Interviewer: A mostly helical surface that mixes small nonpolar side chains with acids and bases poses a problem: how can a binder cover the greasy parts without stranding a charge away from water? Here the surface belongs to a globin from Verrucomicrobiota, and the binder is a nanobody.

Target sequence: MTFGEPALRCRVDLQTTTDSLFERLGGRPQLMRLLRHFYADVRQHQEIGPIFAAQISDWPAHLEKIGNFWSNVTGGPMRYDGPMPQRHFPLGLEPRHFEAWLDLWRRNCRIYLAPGEADEMIAAAEAIGERLRWLIGRNQAAGA

Starting nanobody: EVQLVESGGGLVQAGGSLRLSCVASGINIGGHLLAWYRQPPGNERDWVATIINQFTFYADSVKGRFTVSRDNAKNTLYLQMNSLEPEDTATYYCWDVRSKIWGQGTLVTVSS

Modelled complex:
Amino acid sequence: MTFGEPALRCRVDLQTTTDSLFERLGGRPQLMRLLRHFYADVRQHQEIGPIFAAQISDWPAHLEKIGNFWSNVTGGPMRYDGPMPQRHFPLGLEPRHFEAWLDLWRRNCRIYLAPGEADEMIAAAEAIGERLRWLIGRNQAAGA
Amino acid sequence: EVQLVESGGGLVQAGGSLRLSCVASGINIGGHLLAWYRQPPGNERDWVATIINQFTFYADSVKGRFTVSRDNAKNTLYLQMNSLEPEDTATYYCWDVRSKIWGQGTLVTVSS
């Protein structure tokens, strides 16, 4: 019998919690489940749904590209994809549209992900959305 | 226990540079989503930069001037600040999303 065996097991468990966000949220299957539910809500939304529908005709292909983007961001398998998927984020969104988009994202993350992973996915989308919202509001007005 | 300790702030002339550090203990930062925020005097805390895995994101006001990075071996998050402007004057905080821990902050003052 060895002392510290229970404590050693606990320390190993804590160290393995440094897995990537991709792995902790459940990998590609859970990522795509989240994205399918989220974009179902987006497509039904009265204000932002039409904006997405005007720019996206092949939803399965679009969701795969979004999945590749989120896989890369969260530390999953990396794929060389040319232009960053943020170019596929709809143009023409106004600040209130981004708020609606973020609200749907927050709701879906909280429904389909464990609380810690949901918080991280929400923070990631807020960082990405803040940059995209800002760029659209300033650079498009300036012709950049 | 999880702690984040910022350092490297100080007084600098406009156009100058500073590098901020955020040393973590109680966690391995390699698997964490980390961010820098700043609070200008008399104002609310504003987002500055986020690092997720190998990806970095910046507020437009700092893009091209600031660079976030981390050194996993030293368990440290960095913010390199170049071409500083008086509007960059603020207390700078690091934030770990998973543990919900803020650092105590480091003051940066940029004089004109």

Designer: All structures and effects on binding here are a model's predictions, with no assay behind them. Numbering runs sequentially along each chain, without an antibody scheme.

Interviewer: What comes of asparagine in place of Val97, in the binder's CDR3?

Designer: That candidate greatly underperforms the starting design in silico. Valine rests against the target's Asp119, Glu120 and Ala123, whereas the variant has no reliable placement. Asparagine is similar in size, so the likely cost is burying a polar amide without good hydrogen-bond partners.

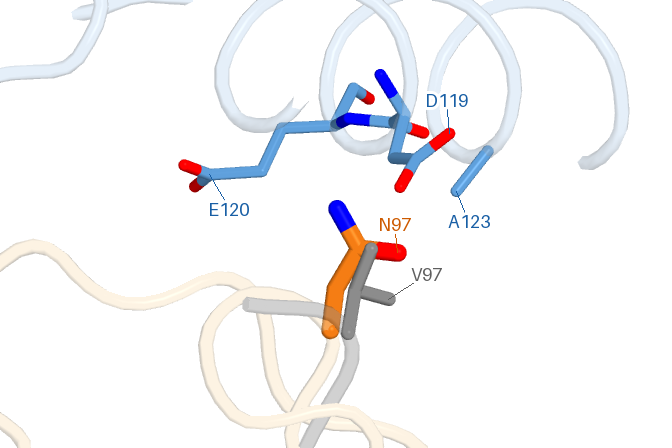
Asparagine (orange) in place of Val97 (gray), laid onto the earlier pose, with target Asp119, Glu120 and Ala123 in blue. Here and below, any dashes link polar atoms that lie close in one sampled model; only those that persist from model to model count as bonds in the text.

Interviewer: And aspartate in place of Phe57, in CDR2?

Designer: It also underperforms by a wide margin. The ring lies against the target's Ile128, and with aspartate no convincing complex emerges. A short, charged side chain is presumably poor cover for that hydrocarbon surface.

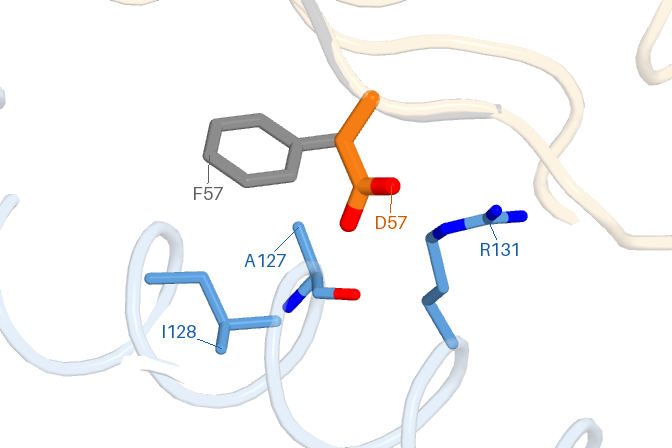
Aspartate in place of Phe57, laid onto the earlier pose beside target Ala127, Ile128 and Arg131.

Interviewer: What about proline in place of Leu33, in CDR1?

Designer: This one underperforms the start. Leucine covers the target's Ala123 and Ala124, while the proline variant's position is uncertain. Proline has less reach, restricts the backbone and lacks an amide hydrogen, any of which could matter.

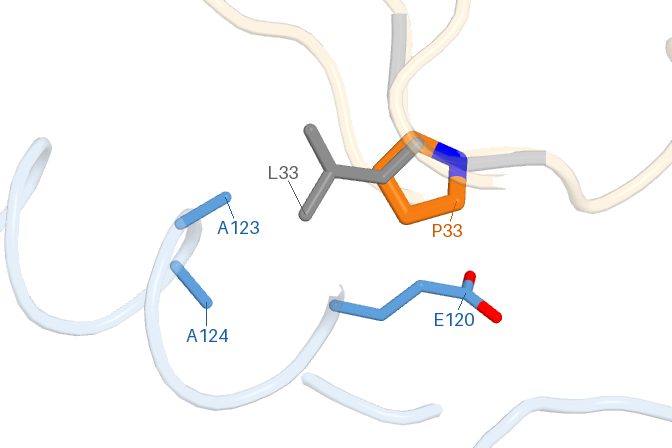
Proline in place of Leu33, laid onto the earlier pose beside target Glu120, Ala123 and Ala124.

Interviewer: Suppose the binder has histidine in place of Gly31, in CDR1, and valine in place of Thr50, in CDR2?

Designer: The pair underperforms in silico, so the start remains the best design so far. Gly31 makes a backbone hydrogen bond to the target's Arg24, and Thr50 meets the target's Ala127. The variant yields no dependable contacts, and neither edit can be blamed alone.

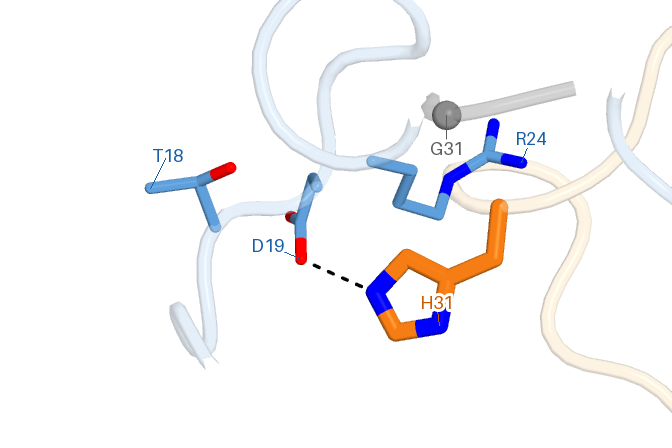
Histidine in place of Gly31, with target Thr18, Asp19 and Arg24.

Interviewer: How about valine in place of Gly31, with arginine in place of Lys100 in CDR3?

Designer: This candidate far outperforms the start in silico, and both edits carry forward. Val31 keeps the backbone bond to the target's Arg24 and adds packing against its Thr18, Asp19 and Ser20. Arg100 preserves lysine's salt bridge to target Asp119. The pose also shifts: the binder's Arg98 stops leaning on target Arg24, meets target Gly116 and forms a salt bridge with target Glu117. The added packing and charge pairing plausibly help, but the credit belongs to both edits jointly.

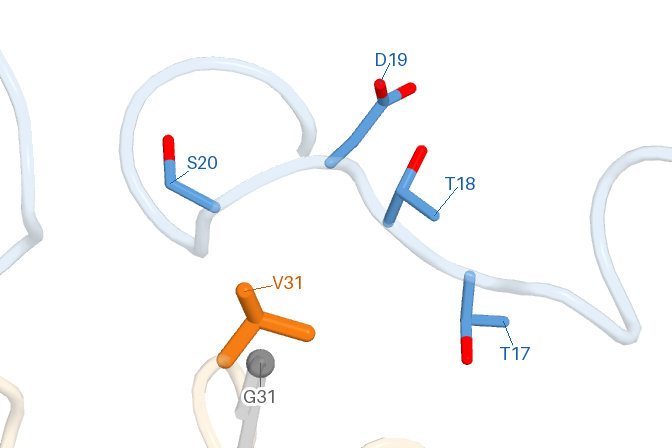
Valine in place of Gly31, with target Thr17, Thr18, Asp19 and Ser20.

Interviewer: On that background, what does lysine in place of Val97 do?

Designer: It heavily underperforms the best design so far. Valine's neighbors on the target include Asp119 and Glu120, which might seem to invite a positive charge, yet the lysine variant finds no trustworthy fit. As with asparagine, I infer that this spot prefers a compact, nonpolar group.

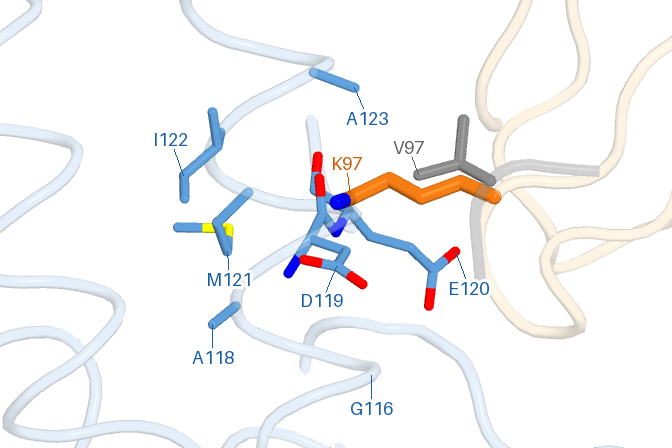
Lysine in place of Val97, laid onto the earlier pose near target Asp119, Glu120 and Ala123.

Interviewer: And serine in place of Thr56, in CDR2?

Designer: It performs about the same in silico, and threonine stays. Neither residue touches the target consistently, which may be why the missing methyl matters little. The binder's Phe57 loses its contact with target Arg131, at no evident cost.

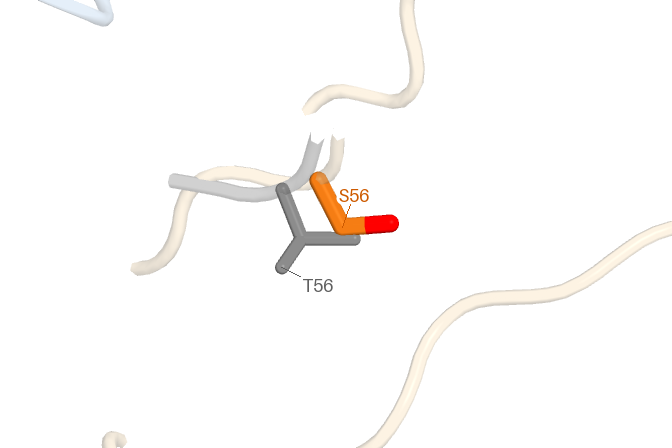
Serine in place of Thr56, with no target residue close enough to be drawn.

Interviewer: What happens with lysine in place of Ile27, in CDR1?

Designer: The candidate underperforms severely. Isoleucine only grazes the target's Thr17, so its contacts don't explain why the variant cannot be placed reliably. It may support the shape of its own loop.

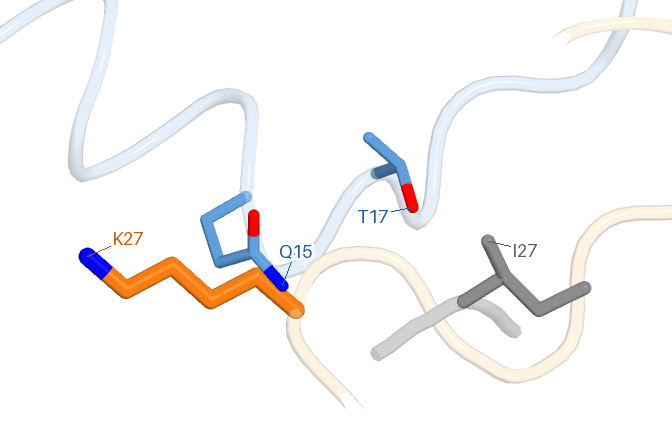
Lysine in place of Ile27, laid onto the earlier pose beside target Gln15 and Thr17.

Interviewer: Take arginine in place of Gln54, in CDR2, together with lysine in place of Arg100.

Designer: Together they roughly match the best design so far in silico, and neither is kept. Arg54 lies against the target's Met78, which glutamine merely brushes, and Lys100 retains the salt bridge to target Asp119. Either base may serve at position 100, although the edits could be offsetting each other.

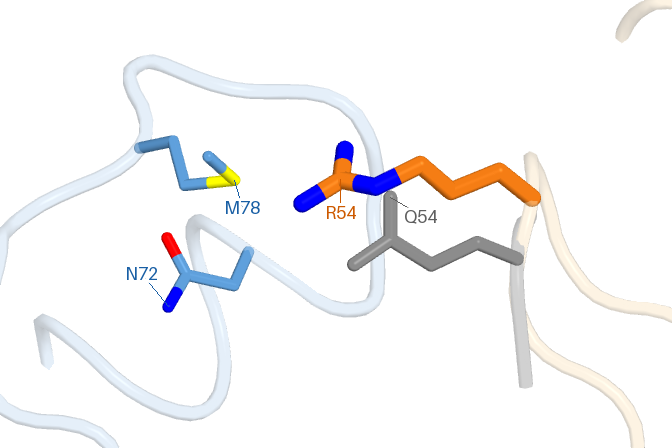
Arginine in place of Gln54, with target Asn72 and Met78.

Interviewer: And tryptophan in place of Gln54?

Designer: That underperforms by a long way. Glutamine's glancing contact with target Met78 gives way to an uncertain complex. Since flexible arginine appears tolerated, the trouble may be fitting a broad, rigid ring here.

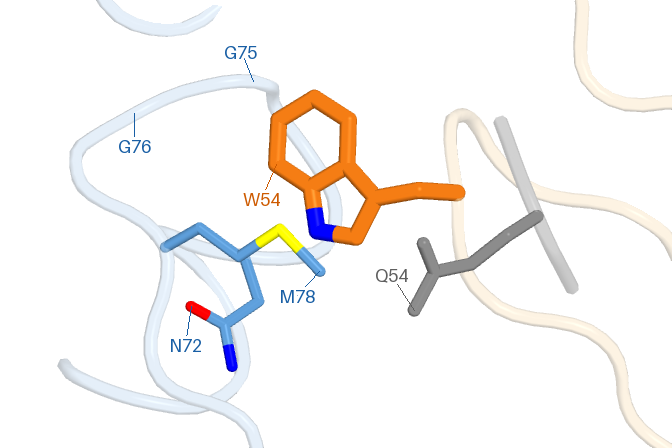
Tryptophan in place of Gln54, with target Asn72, Gly75, Gly76 and Met78.

Interviewer: What about leucine in place of Phe57, plus lysine in place of Arg100?

Designer: In silico, the combination greatly underperforms. Leu57 still reaches the target's Ala127 and Ile128 but not its Arg131, and Lys100 keeps the salt bridge. Elsewhere in the binder, Thr50 leaves target Ala127, and Asn53 loses a hydrogen bond to the backbone of target Asn72. Asn53 now meets target Gly75 and the binder's Arg98 pairs with target Glu120, apparently without making up the loss. I suspect the missing ring, since the earlier return to lysine looks harmless, but neither edit is isolated.

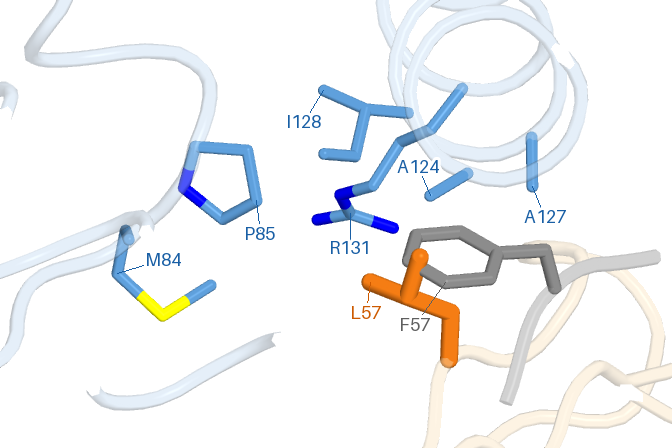
Leucine in place of Phe57, with target residues including Ala127, Ile128 and Arg131.

Interviewer: How does the binder fare with tyrosine in place of Phe57 and leucine in place of Arg98, in CDR3?

Designer: It underperforms sharply, with no credible docked arrangement. Leucine cannot reproduce Arg98's salt bridge to target Glu117, and tyrosine adds a hydroxyl to a ring that sits against target Ala127, Ile128 and Arg131. Either change, or both, could be responsible.

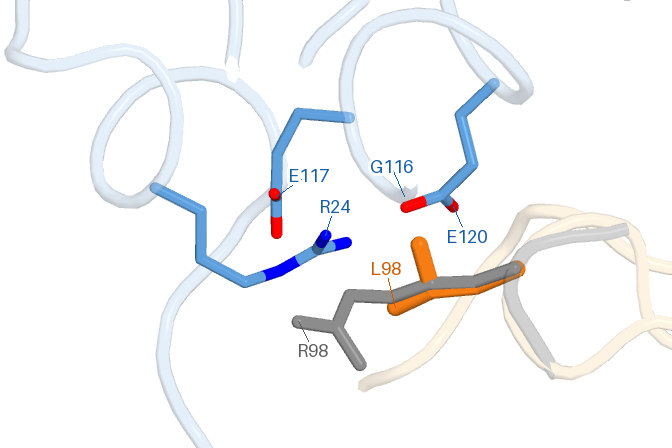
Leucine in place of Arg98, laid onto the earlier pose beside target Arg24, Gly116, Glu117 and Glu120.

Interviewer: And phenylalanine in place of Leu33, with leucine in place of Phe55 in CDR2?

Designer: This pair also underperforms by a large margin. Phe33 keeps the backbone hydrogen bond to the target's Glu120 and reaches its Leu21, but gives up its Ala123 and Ala124. Phe55 covers target Asn72 and Val73, whereas Leu55 only skims Val73. The binder's Thr50 and Ile52 also lose their packing against target Ala127 and Val73, respectively. Both edits stay hydrophobic, which suggests that shape matters here too.

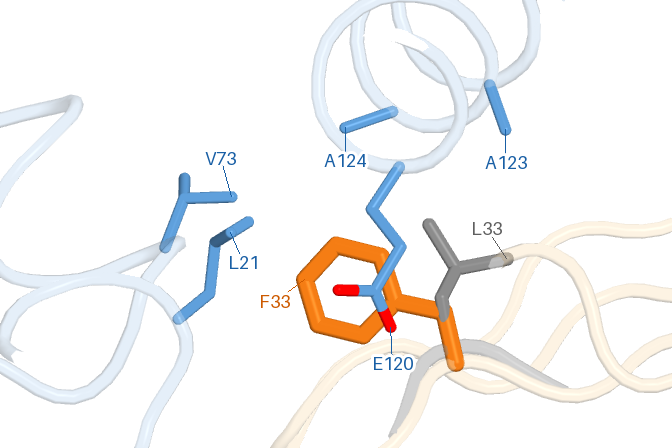
Phenylalanine in place of Leu33, with target Leu21, Val73, Glu120, Ala123 and Ala124.

Interviewer: What does arginine in place of His32, in CDR1, give?

Designer: It outperforms the best design so far in silico and is carried forward. Histidine makes only faint contact with the target's Thr17, Arg24 and Glu120. Arginine sits close to that same Arg24, where like charges should repel, so these contacts don't explain the gain.

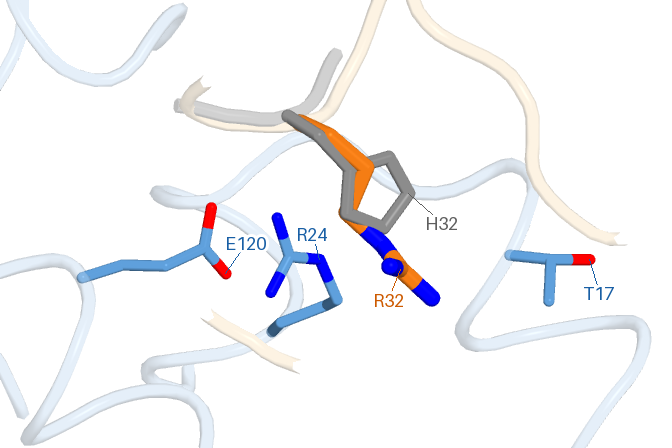
Arginine in place of His32, with target Thr17, Arg24 and Glu120.

Interviewer: Then asparagine in place of Arg32?

Designer: Asparagine underperforms, so arginine stays. The edit removes the like-charge pairing but leaves just a light touch on target Arg24 and Glu120. Arginine's reach or charge may offer something that both histidine and asparagine lack.

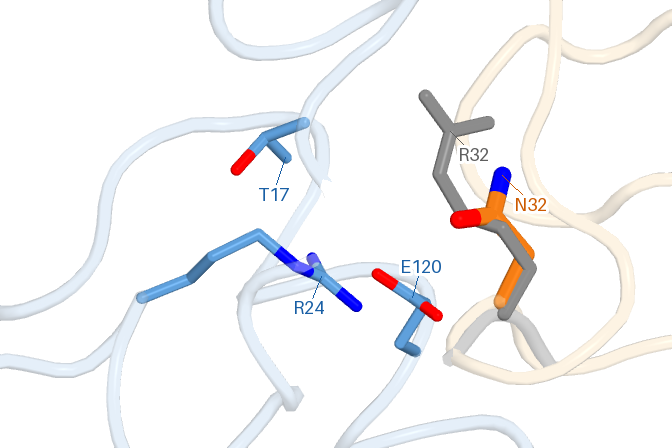
Asparagine in place of Arg32, with target Thr17, Arg24 and Glu120.

Interviewer: And alanine in place of Val97?

Designer: The candidate outperforms the best design so far in silico, and the edit is kept. Alanine holds on to the target's Glu120 while giving up valine's contacts with Asp119 and Ala123. The binder's Trp95 now meets that Ala123, and its Asn28 forms a backbone-to-backbone hydrogen bond with target Gln15. The binder's Asn53 moves its hydrogen bond from the backbone of target Asn72 to that of Val73. A smaller nonpolar group may let the surfaces settle together, which fits the asparagine and lysine results.

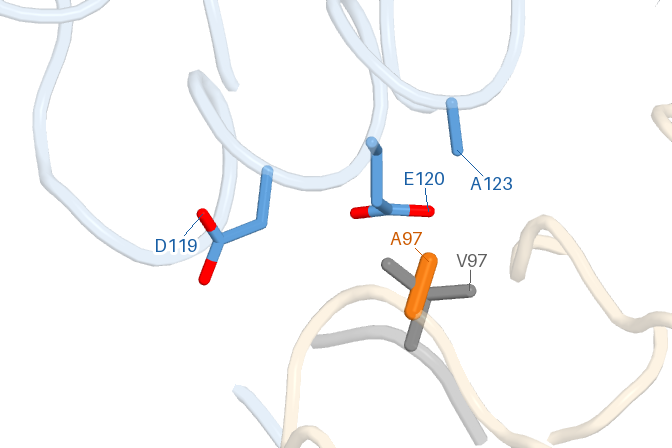
Alanine in place of Val97, with target Asp119, Glu120 and Ala123.

Interviewer: Which design is best overall?

Designer: The one carrying Val31, Arg32, Ala97 and Arg100. It far outperforms the start in silico, and its interface is predicted with confidence.

Final sequence: EVQLVESGGGLVQAGGSLRLSCVASGINIGVRLLAWYRQPPGNERDWVATIINQFTFYADSVKGRFTVSRDNAKNTLYLQMNSLEPEDTATYYCWDARSRIWGQGTLVTVSS

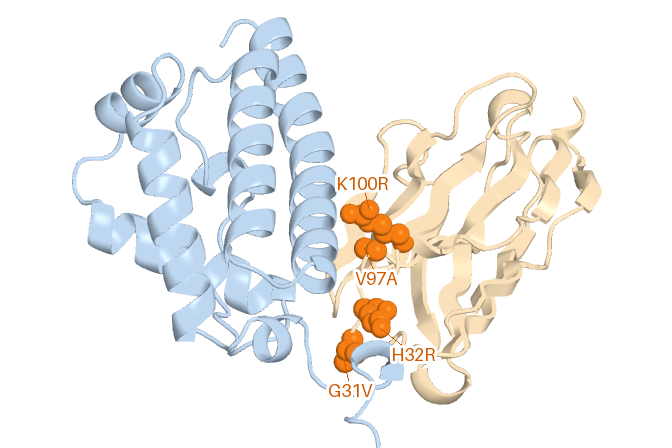
The whole final complex, with the target pale blue, the binder pale orange and the side chains that differ from the start as orange spheres.

Interviewer: So what does this target want from a binder?

Designer: The predictions favor a closely fitted nonpolar center: the binder's Leu33 over target Ala123 and Ala124, its Phe55 over Asn72 and Val73, and its Phe57 over Ala127 and Ile128. Binder position 97 does best small and nonpolar, with positive charge nearby at 98 and 100 to pair with target Glu117 and Asp119. In CDR1, they favor Val31 against the target loop from Thr18 to Ser20, and Arg32, which in the final model hydrogen-bonds to the backbone of target Gln15.

On the binder, they argue against asparagine or lysine at 97, aspartate at 57, proline at 33, lysine at 27 and tryptophan at 54. Swapping the central leucine and phenylalanines for other bulky residues, or removing Arg98, also looks unfavorable for predicted binding, though that evidence comes only from paired edits.